Q: The target is an anti-sigma-factor antagonist from Gammaproteobacteria: MANIFYISLPERFDFYHHKKFTNDYQKAFLEEDIKHLVLDFSRVLYIDSSALGMMVLLHRKALERQISTAIRGLHGQAEEIINIANMGRLYLVERDV

The starting binder is an antibody Fv: VH: QVQLQESGPGLVKPSETLSLTCTVSGFTDDTLKWHWVRQAPGKGLEWLGVIIGGELTVYNTPFTSRLTISVDTSKNQFSLKLSSVTAADTAVYYCARQGDGGLEHWGQGTLVTVSS VL: EIVLTQSPDFQSVTPKEKVTITCRASQSVSVALHWYQQKPDQSPKLLIKHASTLESGIPSRFSGSGSGTDFTLTINSLEAEDAATYYCQQNTELKSTFGQGTKLEIK

Predicted complex (target, then binder):
């Protein structure tokens, strides 16, 4: 019954990805019965503070629609940044494998 | 369009907590990045920290144990608290808003003197 | 811990001359390098963002270049009003740093 929408993120998740990211999650919100939104970090090597701000905004918009938010595929320096920012307060950090 | 104004006591005693508020006008979006930067008299700019989206805080390493940045979204304000101050914390304190790259908007700055 | 080192620390210049200020990063910051002007008793003012993009309202005599570790701010024909201290700033990761500043004076 859970409808899950996946957003695949690029190697560099930074300010320049803003339009693409916004378009992707807006498409997710058009899906009927969506319950879970998962950001796929498997390709992400670099993330900046603008991207973190976009994730906070996405979480707020998802919460208003009763959609849960999660992260999968964290690794490397992106994982360090997500931990430094304590993003786990907003996104469920999924364990893979 | 966006205006920032720092406020708080200009004099703080050593070992006490420095507390400042930045009031933001012309803005309501809480996804923005709000910074505190300081400048000791005759010295350069020193970045203190940022609050991202009203939720995520990151501090400059020397300040991690003493610095707190927070947001009151109902009042369009964000604040700085710096504990256990010494004379070395005497500076002009600026609040600033980050745009798509750099710090686009700055407050006028407020001098805080740490002295008995 | 990304250190930004500016050169020179101080320069006395004649109006209408070309001025070049450099900023060197201790490791790559890509293009996440921004330039500020600060006049005495004033707040800093953003001039250039992303190494080379001129902020709205800034005169075209200002330009920026570089990527990675080496960056340059250029004032193509110095005006008297350009006497100020100039700072570079990087924000390629969450923690930001500023250069030590370059003070320009008019002869």
């Amino acid at each position: 019954m859970a409808n899950i929408f996946y957003i695949s993120l690029p190697e560099r998740f930074d300010f320049y990805h803003h339009k693409k990211f916004t378009n992707d999650y807006q498409k997710a919100f058009l899906e009927e019965d969506i319950k879970h939104l998962v950001l796929d970090f498997s390709r992400v090597l670099y993330i900046d503070s603008s991207a973190l701000g976009m994730m906070v905004l996405l979480h707020r918009k998802a919460l208003e629609r009763q959609i849960s938010t999660a992260i999968r595929g964290l690794h490397g320096q992106a994982e360090e940044i997500i931990n430094i920012a304590n993003m786990g307060r907003l996104y469920l950090v999924e364990r893979d494998v | 369009q966006v205006q920032l104004q720092e406020s708080g006591p200009g004099l703080v005693k050593p070992s006490e907590t420095l507390s400042l508020t930045c009031t933001v006008s012309g803005f309501t979006d809480d996804t923005l990045k709000w910074h505190w930067v300081r400048q000791a008299p005759g010295k350069g700019l020193e970045w203190l920290g940022v609050i991202i989206g009203g939720e995520l805080t990151v501090y400059n390493t020397p300040f991690t144990s003493r610095l707190t940045i927070s947001v009151d979204t109902s009042k369009n304000q964000f604040s700085l608290k710096l504990s256990s101050v010494t004379a070395a914390d005497t500076a002009v304190y600026y609040c600033a808003r980050q745009g798509d790259g750099g710090l686009e908007h700055w407050g006028q700055g407020t001098l805080v003197t740490v002295s008995s | 811990e990304i250190v930004l080192t500016q050169s020179p620390d101080f320069q006395s210049v004649t109006p209408k001359e070309k001025v070049t200020i450099t900023c060197r990063a201790s490791q790559s910051v890509s293009v996440a390098l921004h330039w500020y002007q600060q006049k005495p008793d004033q707040s800093p003012k953003l001039l250039i963002k992303h190494a080379s993009t001129l902020e709205s309202g800034i005169p075209s005599r200002f330009s920026g270049s570089g990527s990675g570790t080496d960056f340059t701010l250029t004032i193509n024909s110095l005006e008297a009003e350009d006497a100020a201290t100039y700072y570079c700033q990087q924000n390629t990761e969450l923690k930001s740093t500023f250069g030590q500043g370059t003070k320009l004076e008019i002869k």

Where do they meet?

A: At a mostly helical site. The target offers an aromatic patch at Phe15 and Tyr16, a helix running through Ser49, Leu52 and Arg60, and a hydrophobic stretch around Ile81 and Ile84. Numbering is sequential along each chain, without an antibody scheme. Binder residues are labelled heavy or light, and all others are the target's. Every structure and outcome here is computed rather than measured.

Q: The first trial changes heavy lysine 33 to proline, in CDR-H1. The lysine rests against Ser49 and hydrogen bonds to Ser50. What happens?

A: The predicted effect is strongly positive, and this becomes the running best. Proline keeps the Ser49 contact, while heavy Gln98 gains a hydrogen bond to Ser49 and heavy Asp100 gains one to Tyr16. A compact, rigid residue may let the neighbouring CDR-H3 settle against the target.

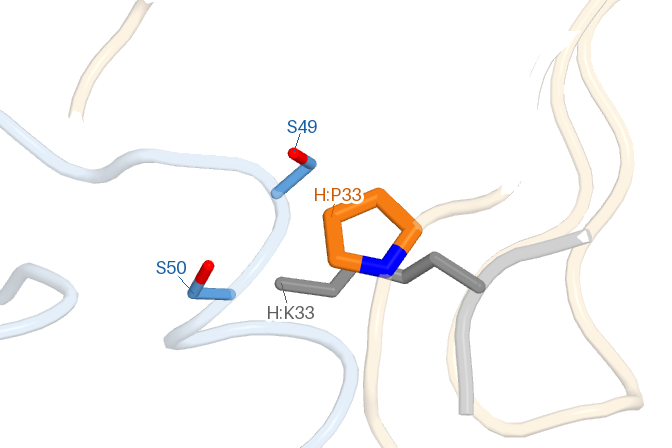
Heavy lysine 33 to proline beside Ser49 and Ser50, with the old side chain gray, the new one orange and target residues blue. Here and below, any dashes link polar atoms that lie close in one sampled model; only those that persist from model to model count as bonds in the text.

Q: What about heavy proline 33 to tyrosine with light glutamate 93 to arginine, in CDR-L3? The proline touches Ser49, and the glutamate lies near the similarly charged Glu80.

A: The pair is expected to reduce affinity sharply. The model finds no reliable binding arrangement, so there are no contacts to interpret. Tyrosine may be too bulky here, but either change could be responsible.

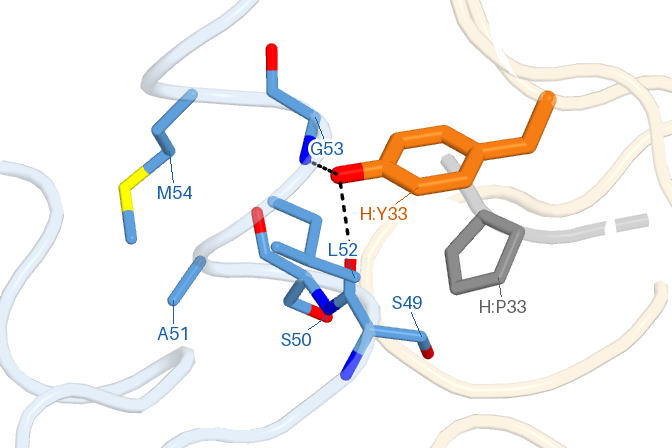
Heavy proline 33 to tyrosine, with target residues Ser49 through Met54.

Q: Suppose light glutamate 93 to leucine comes with heavy threonine 31 to phenylalanine. The glutamate is still near Glu80, and the threonine meets Gly53 and Leu57.

A: This variant outperforms the running best in silico, and both changes carry forward. The ring lies against Phe15, His18, Ser50, Gly53 and Met54, and the leucine against Gln77, Glu80 and Ile81, though heavy Asp30 loses its salt bridge to Arg60. Fuller packing and relief of charge repulsion may both contribute.

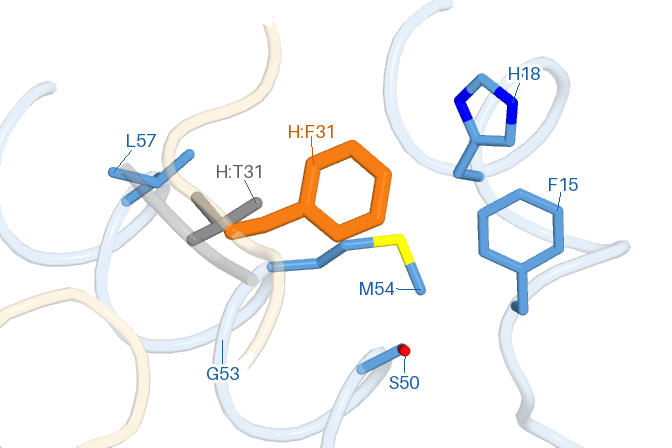
Heavy threonine 31 to phenylalanine among Phe15, His18, Gly53 and Met54.

Q: Heavy Pro33 now touches Ser49 and Ser50, while heavy Asp100 contacts Phe15 and hydrogen bonds to Tyr16. How do heavy proline 33 to asparagine and heavy aspartate 100 to isoleucine fare?

A: Together they are predicted to be harmful. Asparagine hydrogen bonds to Ser49, and isoleucine touches both aromatic rings but cannot bond to Tyr16. Losing that bond, or proline's rigidity, could be the cost.

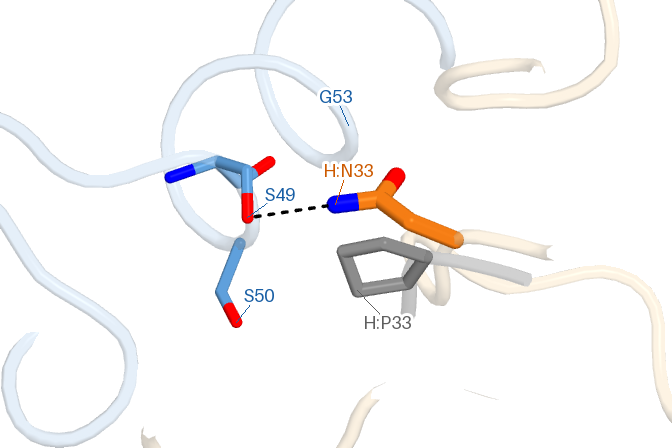
Heavy proline 33 to asparagine near Ser49, Ser50 and Gly53.

Q: And heavy proline 33 to glutamine, at those same serines, with light threonine 92 to tyrosine, where the threonine only grazes Gln77?

A: The predicted effect is neutral, so the running best stays. Glutamine hydrogen bonds to Ser50, and tyrosine reaches Tyr46 and Gln77. Contacts elsewhere disappear, including heavy Val58 with Ile84, perhaps cancelling the gains.

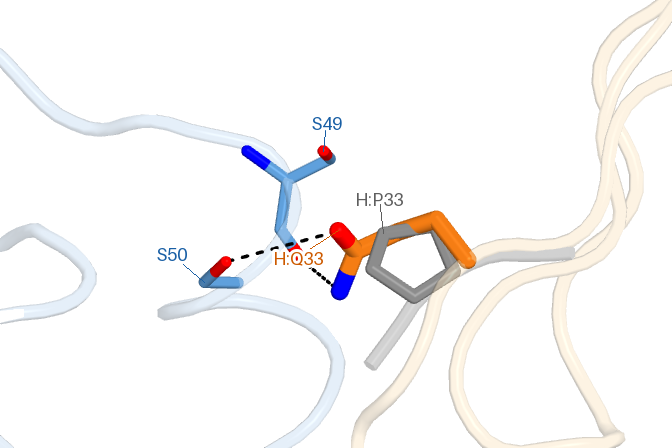
Heavy proline 33 to glutamine beside Ser49 and Ser50.

Q: Next come light valine 31 to serine, in CDR-L1, and light leucine 94 to isoleucine. The valine has no lasting contact, while the leucine touches Ser49, Leu52, Ile81, Ile84 and Ala85.

A: These are expected to enhance affinity, and both join the running best. Serine also makes no lasting contact, and isoleucine keeps all of leucine's partners except Ser49. The heavy Gly99 backbone gains a hydrogen bond to Ser50 as heavy Gln98 loses its bond to Ser49. The contacts do not clearly explain the gain.

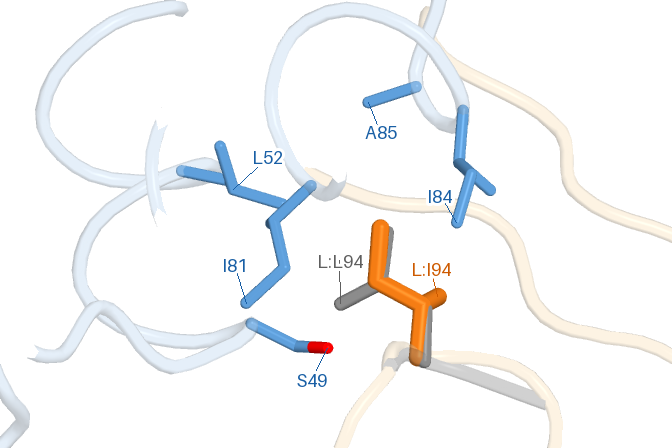
Light leucine 94 to isoleucine among Ser49, Leu52, Ile81, Ile84 and Ala85.

Q: In CDR-H2, heavy Leu56 sits against Val56 and Met87. What does heavy leucine 56 to tyrosine do?

A: By the model, that design is far less likely to bind. Tyrosine contacts Ala85 and Asn86 instead, bonding to the Asn86 backbone, and neighbouring residues lose contact with Ile84 and Leu90. The larger, more polar ring probably fits poorly in leucine's hydrophobic spot.

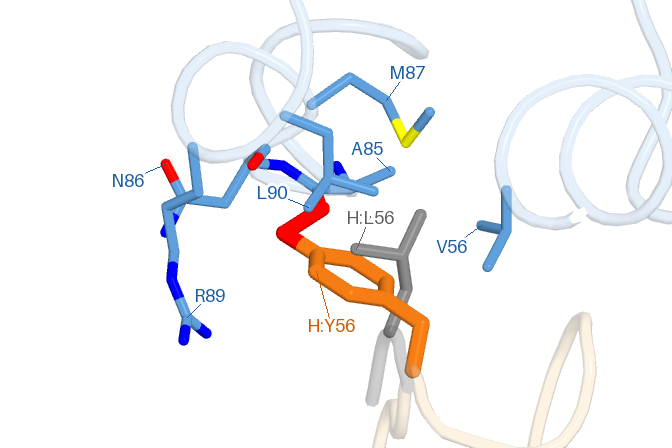
Heavy leucine 56 to tyrosine near Val56, Ala85, Asn86 and Met87.

Q: What of light threonine 92 to leucine with light isoleucine 94 to leucine? The threonine brushes Gln77 and Ile81, and the isoleucine meets Leu52, Ile81, Ile84 and Ala85.

A: The combination is predicted to be harmless but no improvement, and is not kept. Light Leu92 rests on Gln77, and light Leu94 regains Ser49. Either aliphatic residue seems workable at light 94, which cautions against crediting isoleucine alone for the earlier gain.

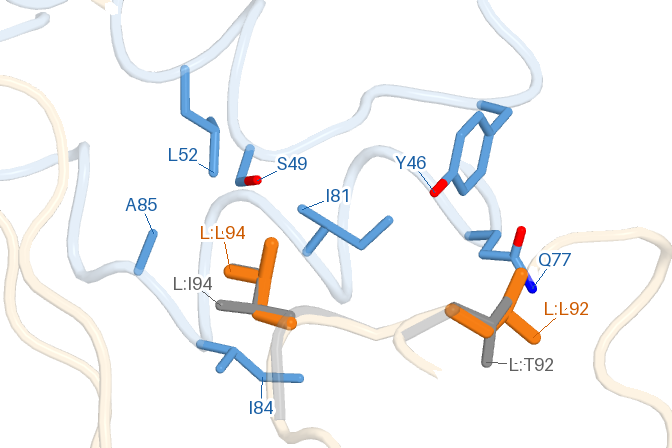
Light isoleucine 94 to leucine and light threonine 92 to leucine, with Ser49, Leu52, Gln77 and Ile81.

Q: Light Leu93 lies along Gln77, Glu80 and Ile81. How does light leucine 93 to isoleucine compare?

A: It performs about level with the running best in silico and is set aside. Isoleucine keeps those contacts and adds Ile84, suggesting that this surface accepts either branching pattern.

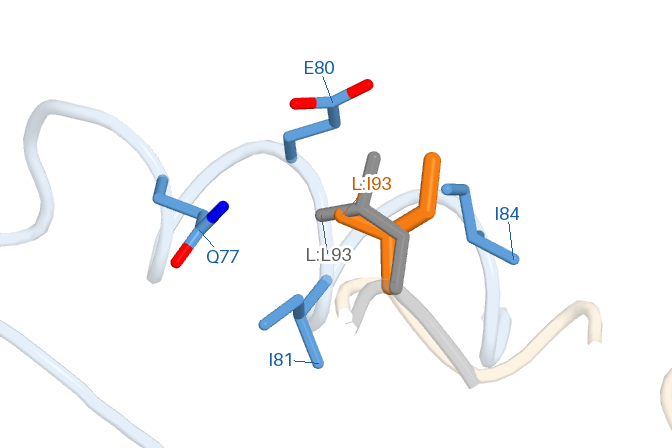
Light leucine 93 to isoleucine beside Gln77, Glu80, Ile81 and Ile84.

Q: Consider heavy phenylalanine 31 to isoleucine with heavy valine 58 to tryptophan. The phenylalanine contacts Phe15, His18, Ser50, Gly53 and Met54, and the valine touches Ile84.

A: The predicted effect is strongly negative. Isoleucine picks up Leu57 but loses Phe15 and Ser50, tryptophan trades Ile84 for Ala85, and heavy Leu56 leaves Met87. Lost aromatic packing, crowding by tryptophan, or both may be responsible.

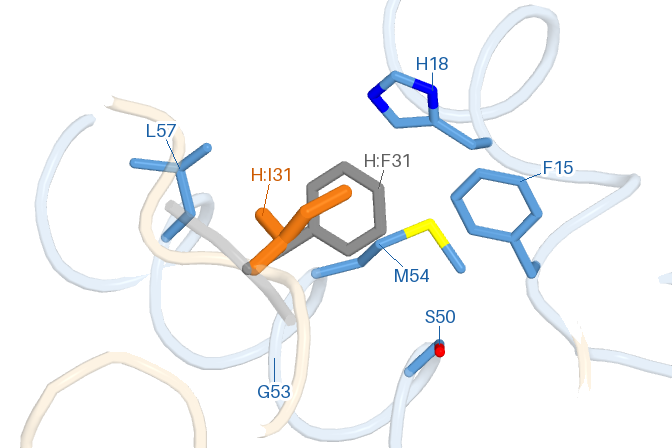
Heavy phenylalanine 31 to isoleucine among Phe15, His18, Met54 and Leu57.

Q: Heavy Leu32 also touches Phe15. What follows from heavy leucine 32 to glutamine?

A: Affinity is expected to stay about the same, and leucine remains. Glutamine still reaches Phe15, so this contact apparently does not require a strictly hydrophobic side chain.

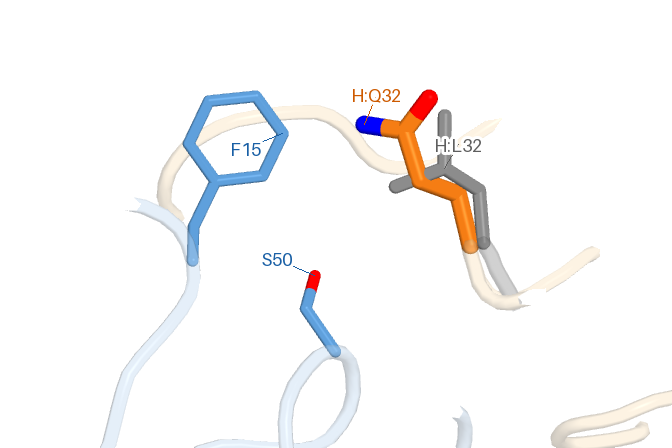
Heavy leucine 32 to glutamine near Phe15 and Ser50.

Q: Heavy Gly53 only skims the target's Gly53, Val56 and Arg60. What about heavy glycine 53 to phenylalanine?

A: It underperforms by a wide margin in silico. The new residue contacts Val56, Leu57 and Arg60, but heavy Glu55 loses Leu90 and light Ile94 loses Ala85. The ring may act as a wedge that disturbs the fit elsewhere.

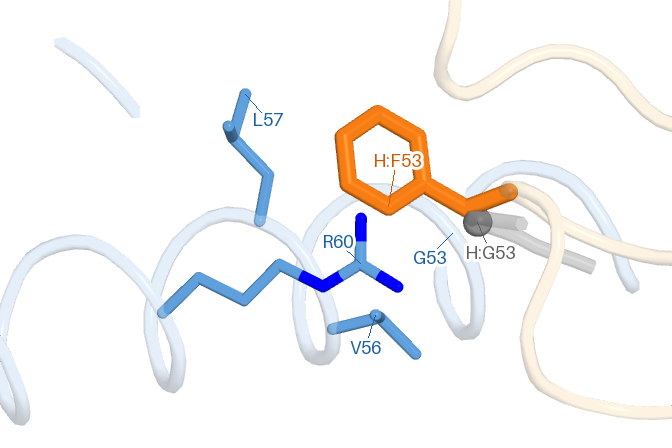
Heavy glycine 53 to phenylalanine beside target Gly53, Val56, Leu57 and Arg60.

Q: Another trial pairs heavy proline 33 to leucine, at Ser49 and Ser50, with light leucine 93 to arginine, at Gln77, Glu80 and Ile81. The result?

A: It is predicted to be very harmful. Leucine still touches both serines and arginine forms a salt bridge with Glu80, but arginine misses Gln77 and heavy Glu55 loses its bridge to Arg60. CDR-H1 also sheds contacts, possibly because its shape shifts. Light Arg93 appears in the earlier tyrosine pair too, so heavy 33 cannot take sole blame in either case.

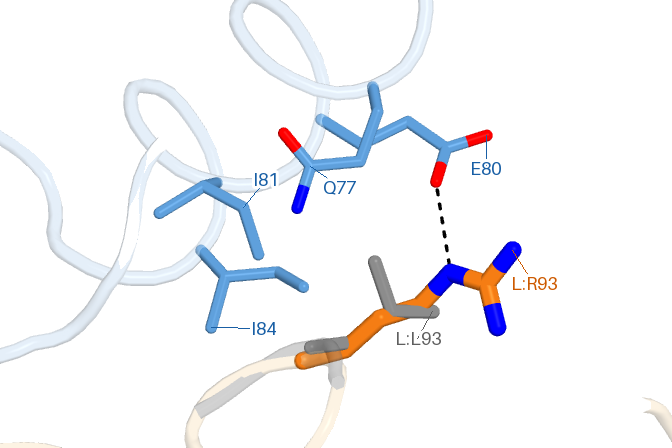
Light leucine 93 to arginine near Gln77, Glu80 and Ile81.

Q: How about heavy isoleucine 52 to serine with light threonine 92 to isoleucine? Heavy Ile52 covers Ser49 and Leu52, while the threonine hardly reaches Gln77 and Ile81.

A: This design is less likely to bind, by the model. Serine hydrogen bonds to the Ser49 backbone but gives up Leu52, and light Ile92 meets Tyr46 and Gln77. Since other pairs tolerate larger residues at light 92, lost hydrophobic packing at heavy 52 is the likelier cause.

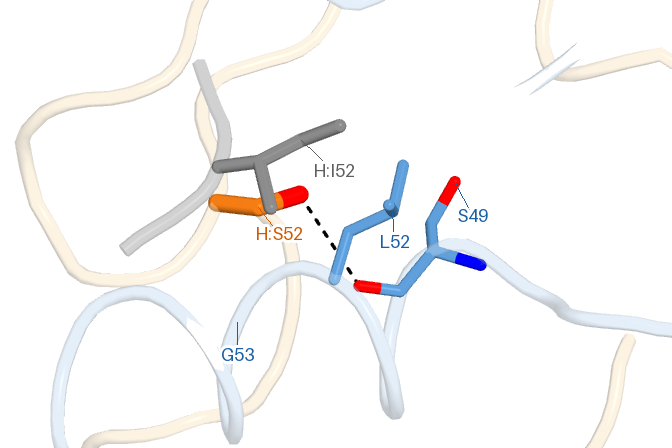
Heavy isoleucine 52 to serine beside Ser49, Leu52 and Gly53.

Q: And heavy glycine 53 to alanine, where the glycine lightly touches Gly53, Val56 and Arg60?

A: That is predicted to be harmless, without displacing the running best. Alanine nestles against Gly53 and Val56, and its backbone bonds to Arg60. There seems to be room for a methyl group, though not for a phenyl ring.

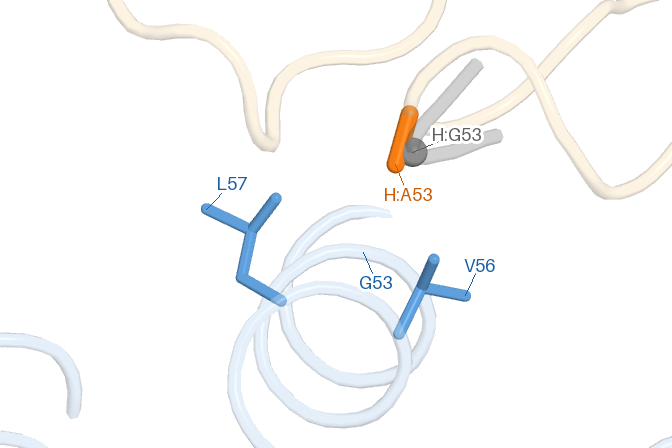
Heavy glycine 53 to alanine near target Gly53, Val56 and Leu57.

Q: Heavy Glu55 forms salt bridges with Arg60 and Arg89 and touches Leu90. What if heavy glutamate 55 to glycine accompanies light leucine 93 to phenylalanine, at Gln77, Glu80 and Ile81?

A: The two are expected to reduce affinity greatly. Phenylalanine keeps leucine's contacts and adds Ile84, whereas glycine retains only a glancing contact with Arg60. The missing salt bridges are the likely cause, although neither change appears alone.

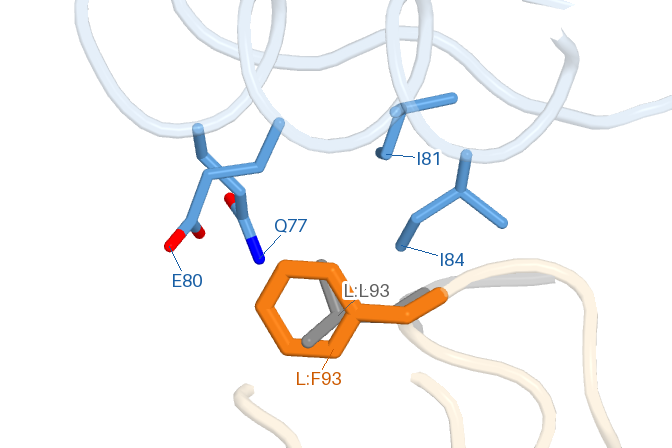
Light leucine 93 to phenylalanine among Gln77, Glu80, Ile81 and Ile84.

Q: In CDR-H3, the heavy Gly99 backbone hydrogen bonds to Ser50. What does heavy glycine 99 to histidine bring?

A: By the model, binding is about as likely as before, and glycine stays. Histidine preserves the bond and adds contact with Phe15. The swap is probably tolerated because the bond depends on the backbone.

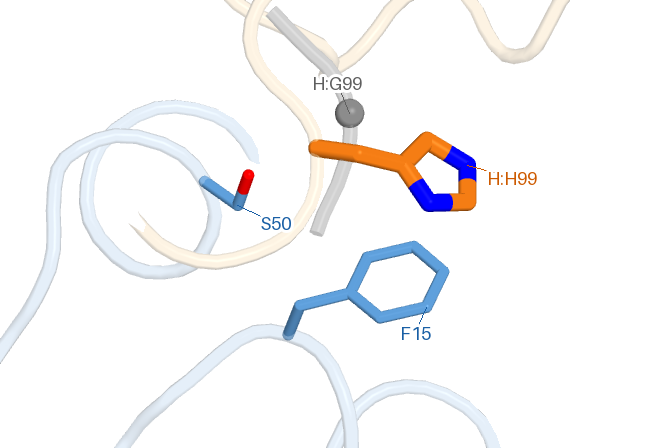
Heavy glycine 99 to histidine beside Phe15 and Ser50.

Q: What about heavy aspartate 30 to valine with light leucine 93 to asparagine? The aspartate now has no stable partner, and the leucine contacts Gln77, Glu80 and Ile81.

A: The predicted effect is negative. Valine reaches Leu57, while asparagine exchanges leucine's packing for a hydrogen bond to Gln77. A short polar side chain may cover this surface too poorly, though valine could share the blame.

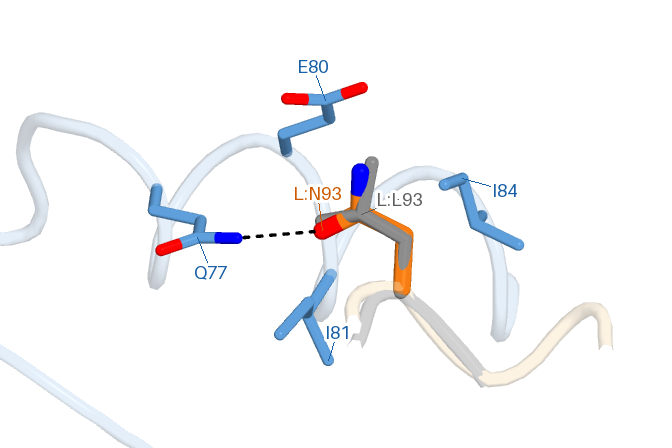
Light leucine 93 to asparagine near Gln77, Glu80 and Ile81.

Q: Which design is best overall?

A: The one from the sixth trial: VH: QVQLQESGPGLVKPSETLSLTCTVSGFTDDFLPWHWVRQAPGKGLEWLGVIIGGELTVYNTPFTSRLTISVDTSKNQFSLKLSSVTAADTAVYYCARQGDGGLEHWGQGTLVTVSS VL: EIVLTQSPDFQSVTPKEKVTITCRASQSVSSALHWYQQKPDQSPKLLIKHASTLESGIPSRFSGSGSGTDFTLTINSLEAEDAATYYCQQNTLIKSTFGQGTKLEIK

It carries heavy threonine 31 to phenylalanine, heavy lysine 33 to proline, light valine 31 to serine, light glutamate 93 to leucine and light leucine 94 to isoleucine. It far outperforms the start in silico, and its interface is predicted with confidence.

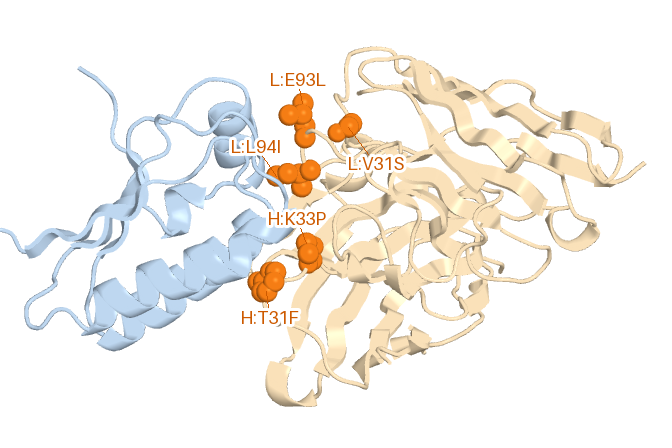
The whole final complex, with the target pale blue, the binder pale orange and side chains that differ from the start as orange spheres.

Q: So what does this target want from a binder?

A: The predictions favor closely fitted hydrophobic packing supported by a few polar contacts. That means an aromatic ring at heavy 31 against Phe15, His18 and Met54, and proline rather than lysine at heavy 33. Medium aliphatic side chains suit heavy 52 and 56, facing Leu52, Val56 and Met87, and light 93 and 94, around Ile81. Acidic residues suit heavy 55, between Arg60 and Arg89, and heavy 100, beside Tyr16. Many of these preferences rest on paired changes and are correspondingly less certain.

The clearest things to avoid are large rings at heavy 53 and 56. The predictions also lean against charge at light 93 and against trading hydrophobic packing for an isolated hydrogen bond.